# Reading a minibinder interface on a Rhizophagus DEK-domain protein

The target, a DEK C-terminal domain-containing protein from Rhizophagus: MATITELANAIDGYVENRTMSRDILIDQIKRATRQVRRKENNLHQDLVCEQRRRYDIEAERDLATT

The starting binder, 89 residues long: SDEDINLIKKFIAVLTTMAETTTDPEEKKFIMFLIKKITKRLKKVKQMKKKGKKGGKKKMITLVLKILKILLALFDGSPNYEEFEKILA

A model of the two together, with the target as the first chain:
């Protein structure tokens, strides 16, 4: 169950029926933000690891062609 | 990914409701401008992801974070539309 989906449902409740508490909505926004920041950090780390792997492959290839 | 798109669409619905409800014509014009910018960026990111471009995932995450920052300011703070414009720039 994704926190983004919970927030989307909370927004629906607020817009359509105004049945959602403002405090609950704020909490859901903060929780969704933390989840997305973790995704951003994981993506960044994956990109750094891929860049290091590519650098290592290119360095090995360069040595082999000397 | 689909849940990110759904959230962005819900945010656009919130902005649309605010534009329909506001009595300040300058606020309405600014909200309509935000809707336009977000819709355009969402369309561009969806095209990037459909084509399998690497940058599409990062741009979607960036857009979602910007929207969450604006949502928080709308509900937990005082709206500052100049700040929202900078966030979406």
């Amino acid at each position: 169950m994704a926190t983004i989906t919970e927030l989307a449902n909370a927004i629906d409740g607020y817009v359509e029926n105004r049945t959602m508490s403002r405090d609950i909505l704020i909490d859901q926004i903060k929780r969704a933000t933390r989840q997305v920041r973790r995704k951003e950090n994981n993506l960044h780390q994956d990109l750094v690891c891929e860049q290091r792997r590519r650098y290592d492959i290119e360095a090995e290839r360069d040595l082999a062609t000397t | 990914s689909d849940e990110d798109i759904n959230l962005i669409k819900k945010f656009i619905a919130v902005l649309t409701t605010m534009a329909e409800t506001t009595t300040d014509p300058e606020e309405k014009k600014f909200i309509m401008f935000l809707i336009k910018k977000i819709t355009k960026r969402l369309k561009k990111v969806k095209q990037m992801k459909k084509k399998g471009k690497k940058g599409g995932k990062k741009k979607m995450i960036t857009l979602v974070l910007k929207i969450l920052k604006i949502l928080l300011a709308l509900f937990d703070g005082s709206p500052n539309y100049e700040e929202f414009e900078k966030i979406l720039a």

The site is mostly helical. The binder's first helix lies against the target's Ile4, Leu7, Ala8, Ile11 and Asp12, while its third runs along the target from Arg22 to Leu43. All structures and binding outcomes here come from computation, not experiment. Every change is made in the binder, on the best design so far, called the current lead.

## Round 1

True or false: changing aspartate 4 to phenylalanine, leucine 7 to isoleucine and lysine 10 to glycine would favor binding.

Result: False; predicted binding is far worse. Gly10 gives up lysine's salt bridge to target Asp12 and most of its packing, and glycine may also loosen the helix. Ile7 keeps target Ile4 but loses target Leu7, while Phe4 picks up target Met1.

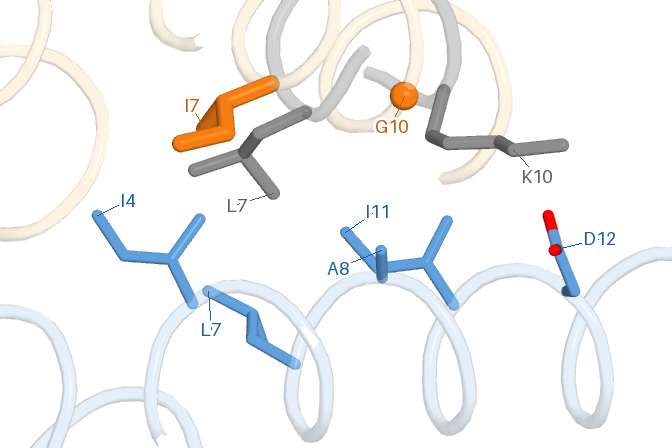
Leucine 7 to isoleucine and lysine 10 to glycine near target Ile4, Leu7 and Asp12, with old side chains gray, new ones orange and target residues blue. These views use one predicted model apiece and draw its polar contacts as dashes; some don't hold up in repeat predictions, and the text doesn't count them.

## Round 2

Should lysine 57 to phenylalanine go into the design?

Result: No; it is predicted to undermine binding severely. Lys57 rests against target Leu43, which might seem to invite a hydrophobic partner, yet the variant finds no reliable binding position. The original contact does not explain so large a loss.

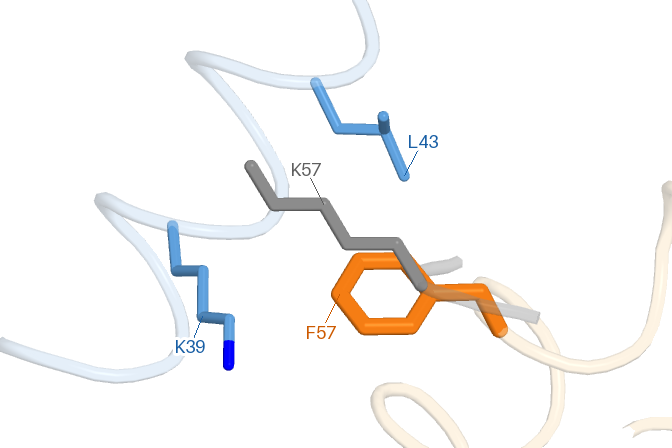
Lysine 57 to phenylalanine beside target Lys39 and Leu43.

## Round 3

Would a variant with glutamate 3 to aspartate, leucine 7 to phenylalanine, valine 64 to isoleucine and leucine 68 to arginine bind less well?

Result: Yes, far less well by prediction, and its placement is uncertain. Leu68 sits against target Ala32, Thr33 and Val36, plausibly a poor home for a long, charged arginine. The other three changes also alter contact residues and may contribute.

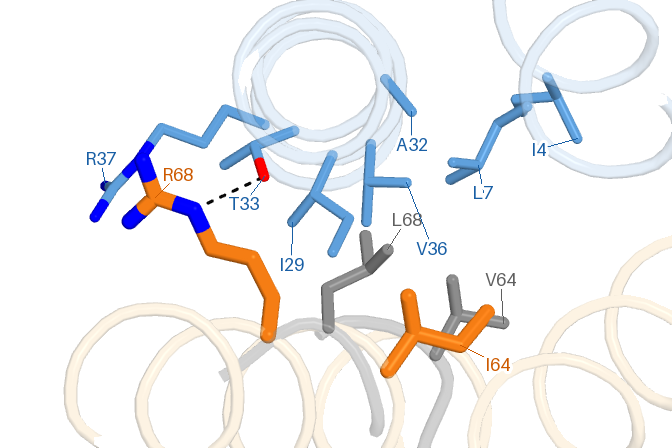
Leucine 68 to arginine and valine 64 to isoleucine near target Ala32, Thr33 and Val36.

## Round 4

True or false: phenylalanine 30 to leucine, leucine 42 to phenylalanine, lysine 58 to leucine and isoleucine 61 to valine would together favor binding.

Result: True; predicted binding improves, and all four enter the current lead. Lys58 touched only target Leu43, whereas Leu58 also reaches Glu40 and Leu47. Val61 keeps target Lys39 and Glu40 and adds Leu43. Better nonpolar coverage may explain the gain, though positions 30 and 42, which make no lasting target contact, could act indirectly.

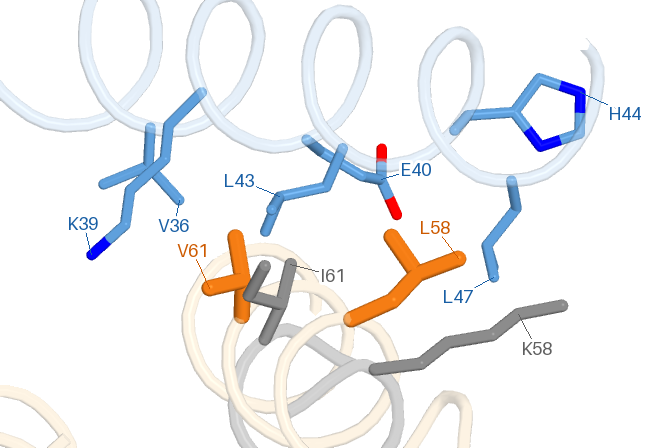
Isoleucine 61 to valine and lysine 58 to leucine near target Glu40, Leu43 and Leu47.

## Round 5

Should lysine 54 to proline, leucine 65 to asparagine and leucine 72 to aspartate be adopted?

Result: No; they are predicted to weaken binding. Asn65 hydrogen-bonds to target Glu40 but loses packing on Thr33 and Arg37. Asp72 trades packing on target Lys30 for a salt bridge to it, and Pro54 lets go of target Leu47. The polar gains apparently fail to repay the lost packing.

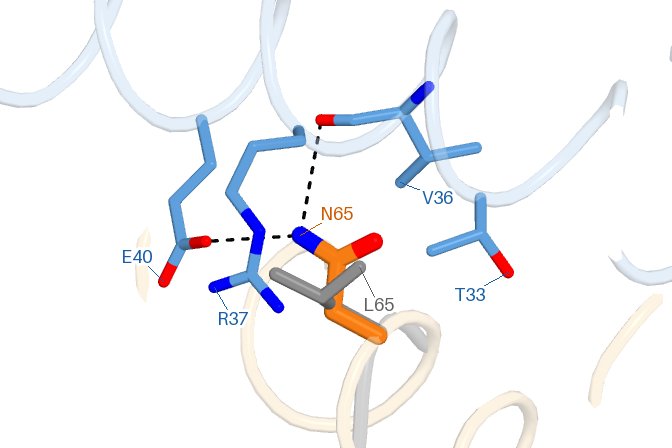
Leucine 65 to asparagine among target Thr33, Val36, Arg37 and Glu40.

## Round 6

Would a variant with glutamate 3 to lysine, threonine 17 to tryptophan, leucine 65 to asparagine and leucine 68 to isoleucine bind less well?

Result: Yes, less well in the model. Ile68 keeps target Ile29 but loses Ala32 and Val36, and Asn65 again forms hydrogen bonds while losing Thr33. Trp17 loses target Arg18, and Lys3 leaves target Ile4. Thinner packing is a likely cause.

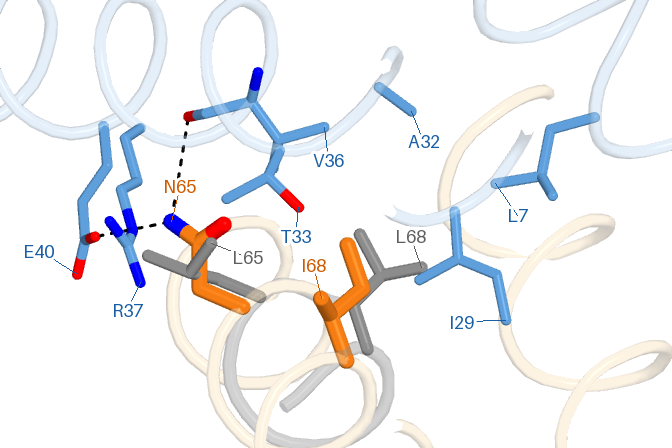
Leucine 65 to asparagine and leucine 68 to isoleucine near target Ile29, Val36 and Glu40.

## Round 7

True or false: phenylalanine 11 to methionine, lysine 57 to leucine, lysine 69 to leucine and leucine 72 to tyrosine would favor binding.

Result: False; predicted binding falls sharply, with no dependable arrangement of the two chains. Removing Lys69 should ease repulsion from target Arg37, but the set also replaces Phe11, which covers target Leu7 and Ile11, and Leu72, which meets target Lys30. As in round 2, Lys57 turns hydrophobic, though its share is unknown.

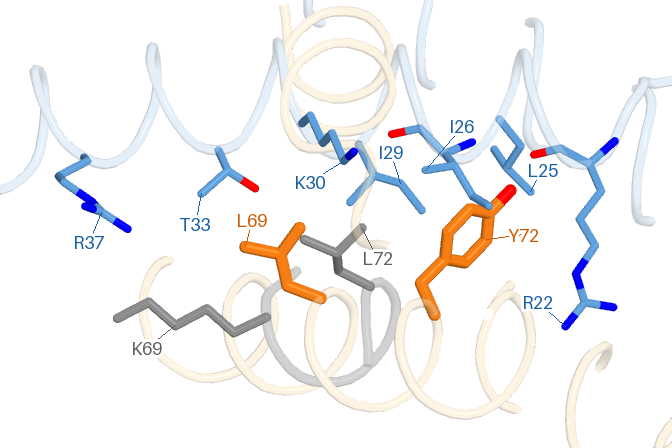
Leucine 72 to tyrosine and lysine 69 to leucine, laid onto the earlier design's pose, near target Lys30 and Arg37.

## Round 8

Should threonine 17 to valine, leucine 65 to aspartate and leucine 71 to alanine go into the design?

Result: No; computed binding declines. Asp65 forms a salt bridge with target Arg37, but gives up leucine's packing and sits near the like-charged Glu40. Val17 shifts from target Tyr14 and Arg18 to Val15, and Ala71 rests on target Ile29. Binder Phe11 also loses its contacts.

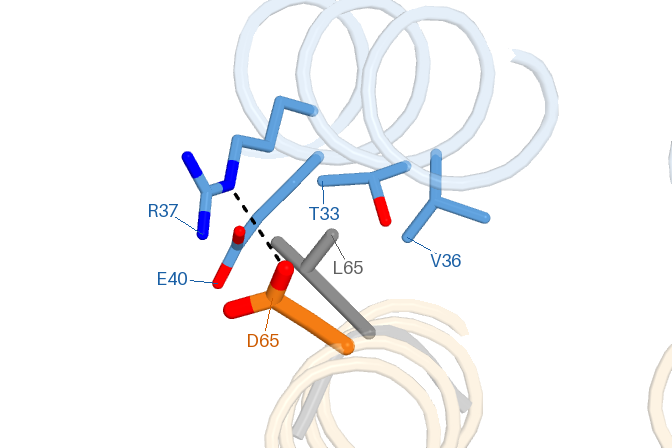
Leucine 65 to aspartate near target Val36, Arg37 and Glu40.

## Round 9

Would the leucine 65 to glutamine variant bind less well than the current lead?

Result: Yes, it is predicted to bind less well. Gln65 still lies against target Val36 and Arg37, but replaces packing on Thr33 with a hydrogen bond to its backbone. This lone change suggests that burying a polar group here costs more than the bond repays, consistent with the asparagine and aspartate variants.

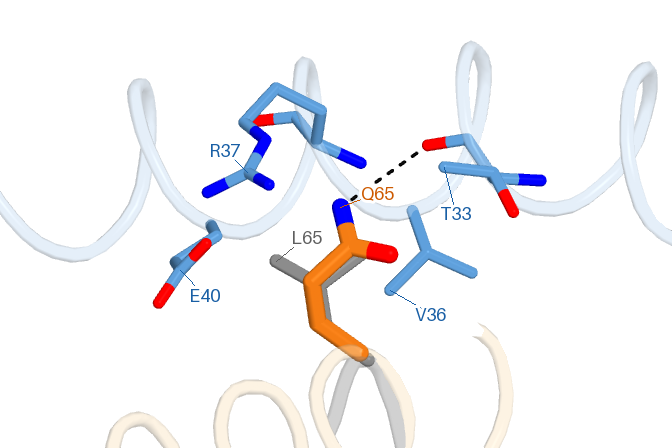
Leucine 65 to glutamine near target Thr33, Val36 and Arg37.

## Round 10

True or false: lysine 54 to proline, valine 61 to glutamine, leucine 68 to alanine and phenylalanine 75 to alanine would favor binding.

Result: False; the prediction is far worse, and the binder cannot be placed reliably. Phe75 lies among target Tyr14, Arg22, Leu25, Ile26 and Ile29, and Leu68 covers Ile29, Ala32 and Val36. Alanines probably leave both spaces underfilled, while the other changes also replace residues that touch the target.

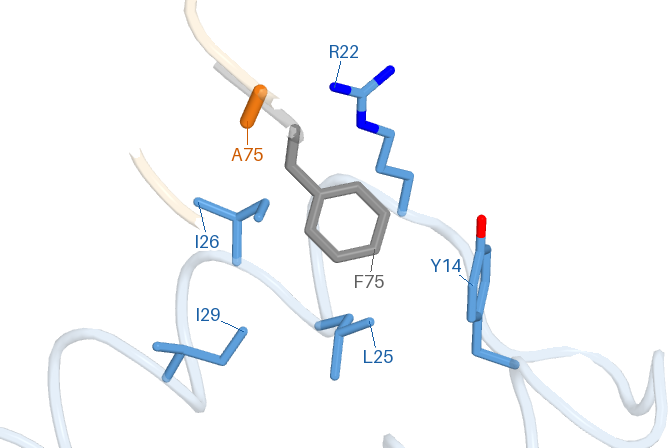
Phenylalanine 75 to alanine among target Tyr14, Leu25, Ile26 and Ile29.

## Round 11

Should valine 14 to isoleucine, threonine 62 to histidine and phenylalanine 75 to tyrosine be adopted?

Result: No; predicted binding drops steeply, and no convincing complex emerges. Thr62 hydrogen-bonds to target Glu40, a bond histidine may not reproduce, and tyrosine brings a hydroxyl to Phe75's largely nonpolar surroundings. Val14 touches target Ile11 and Tyr14. The effects cannot be separated.

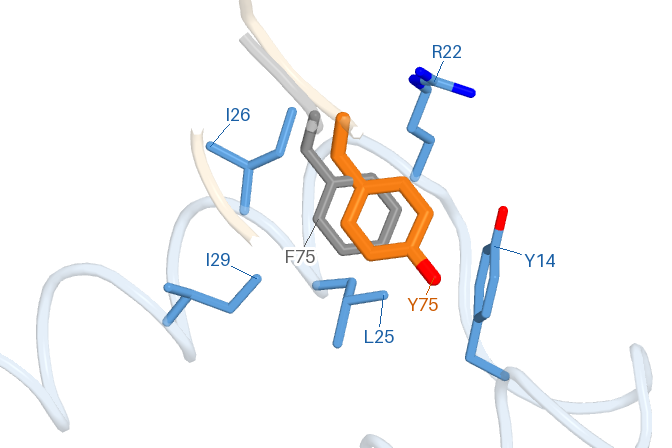
Phenylalanine 75 to tyrosine near target Tyr14, Arg22, Leu25 and Ile29.

## Round 12

Would the threonine 17 to aspartate variant bind less well than the current lead?

Result: No, it is predicted to bind better and becomes the current lead. Thr17 rested on target Tyr14 and Arg18; Asp17 rests on Val15 and forms a salt bridge with Arg18. Valine also reached Val15 in round 8, so the charge pair is the likelier source of the gain.

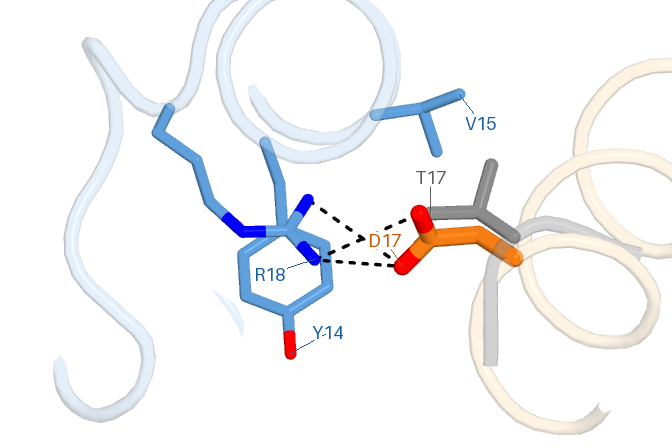
Threonine 17 to aspartate beside target Tyr14, Val15 and Arg18.

## Round 13

True or false: aspartate 4 to tyrosine, isoleucine 8 to threonine and leucine 68 to asparagine would favor binding.

Result: False; predicted binding is about the same, so none is kept. Asn68 retains target Ile29 and hydrogen-bonds to Thr33, but loses Ala32 and Val36. Tyr4 swaps a salt bridge with target Lys39 for packing on Val36 and Lys39, perhaps compensating. Position 8 stays out of steady contact.

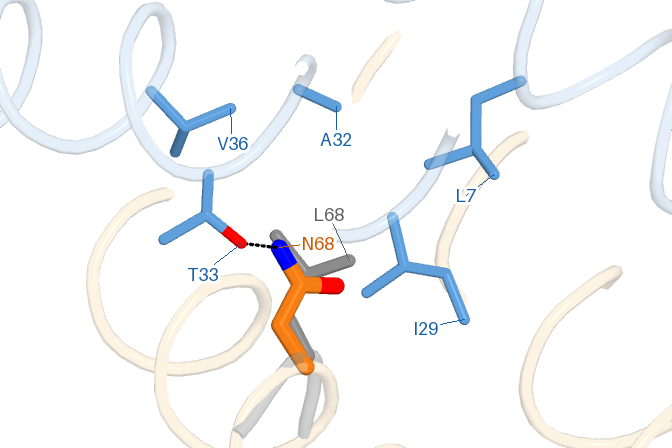
Leucine 68 to asparagine near target Ile29, Ala32, Thr33 and Val36.

## Round 14

Should lysine 10 to histidine, threonine 62 to lysine and phenylalanine 75 to tyrosine go into the design?

Result: No; they are expected to undermine binding badly. His10 replaces the salt bridge to target Asp12 with a hydrogen bond, Lys62 only grazes target Glu40, and Tyr75 loses target Ile26 and Ile29. Binder Asp17 also loses its bridge to target Arg18, so the damage looks widespread.

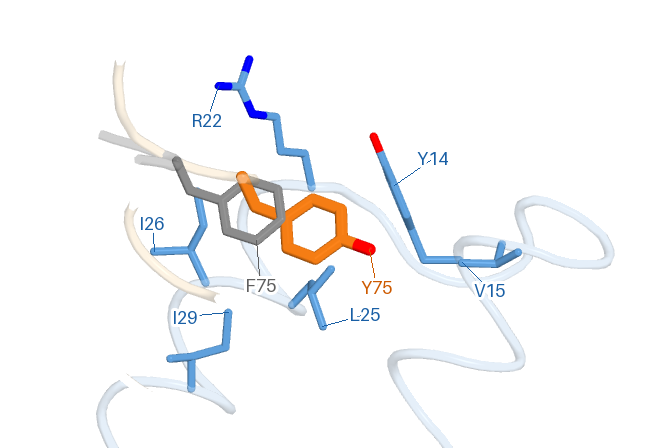
Phenylalanine 75 to tyrosine near target Tyr14, Leu25, Ile26 and Ile29.

## Round 15

Would a variant with aspartate 4 to tyrosine, valine 14 to leucine and methionine 32 to glutamate bind less well?

Result: No, modelled binding is better, and all three join the current lead. Val14 touched only target Ile11; the longer Leu14 also reaches Tyr14, Val15 and Leu25, plausibly filling a hydrophobic gap. Tyr4 exchanges the bridge to target Lys39 for packing on Ile4, and Glu32 has no lasting target contact. No change is tested alone.

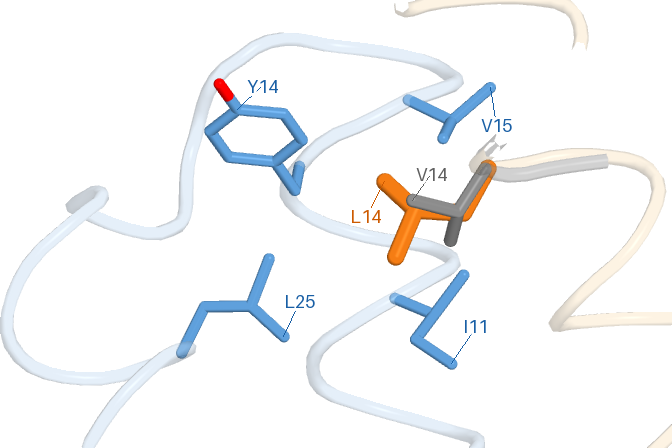
Valine 14 to leucine among target Ile11, Tyr14, Val15 and Leu25.

## Round 16

True or false: leucine 7 to tyrosine, leucine 68 to threonine, leucine 72 to glutamate and phenylalanine 75 to threonine would favor binding.

Result: False; predicted binding is much worse. Thr75 keeps the backbone hydrogen bond to target Arg22 but loses Ile26 and Ile29. Thr68 only brushes the target, and Glu72 loses target Lys30 rather than pairing with it. Tyr7 gains target Ile11, apparently too little to offset this.

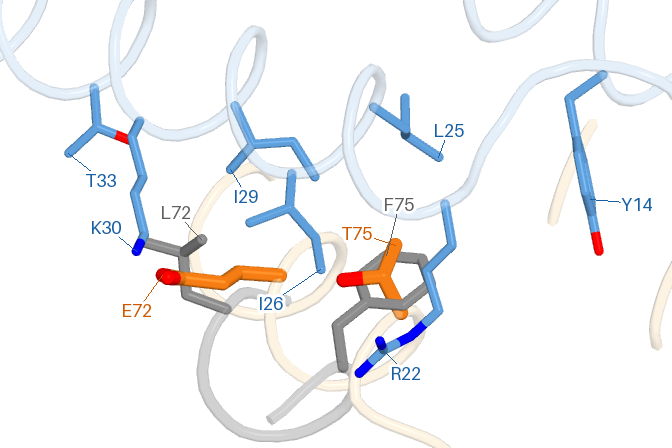
Phenylalanine 75 to threonine and leucine 72 to glutamate near target Leu25, Ile29 and Lys30.

## Round 17

Should alanine 13 to lysine be adopted?

Result: It is optional; predicted binding is essentially unchanged, and the current lead stays. Ala13 skims target Val15, whereas Lys13 packs against it and forms salt bridges with Asp12 and Glu16. The contacts do not explain the lack of gain, though exposed salt bridges often contribute little.

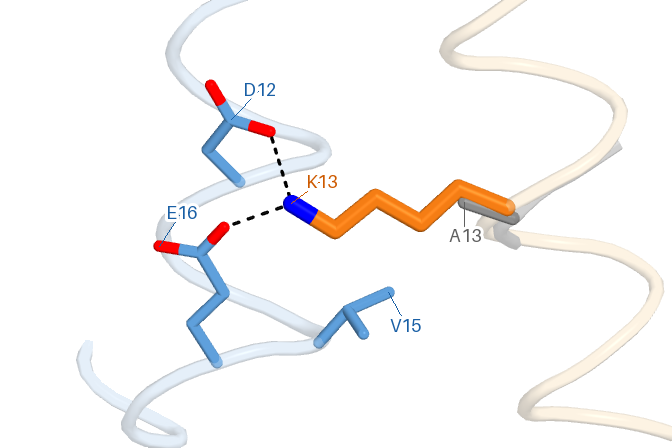
Alanine 13 to lysine near target Asp12, Val15 and Glu16.

## What the target wants

The best design overall: SDEYINLIKKFIALLTDMAETTTDPEEKKLIEFLIKKITKRFKKVKQMKKKGKKGGKLKMVTLVLKILKILLALFDGSPNYEEFEKILA

It carries the changes from rounds 4, 12 and 15, has a confidently modelled interface, and is predicted to bind far better than the start.

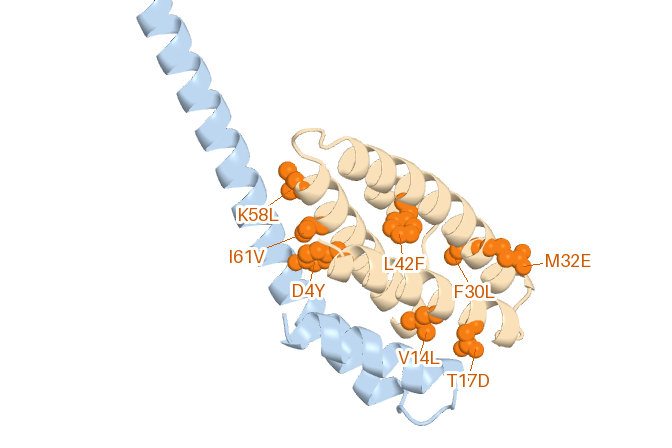
The whole final complex, with the target pale blue, the binder pale orange and side chains that differ from the start as orange spheres.

The predictions favor two largely hydrophobic binder faces. On the first helix, Tyr4, Leu7, Phe11 and Leu14 cover the target from Ile4 to Val15. On the third, Leu58 and Val61 meet target Leu43, Val64, Leu65 and Leu68 surround target Val36, and Leu71, Leu72 and Phe75 gather around target Ile29.

They also favor a few well-placed polar partners: an aspartate at binder position 17 for target Arg18 and, on less direct evidence, Lys10 for target Asp12 and Thr62 for target Glu40.

They disfavor polar replacements for binder Leu65 and phenylalanine in place of Lys57. Every variant replacing Leu72 or Phe75 also fares worse, though always alongside other changes, while asparagine at 68 is tolerated in one combination. In these models, a new hydrogen bond or salt bridge is seldom worth a loss of close nonpolar packing.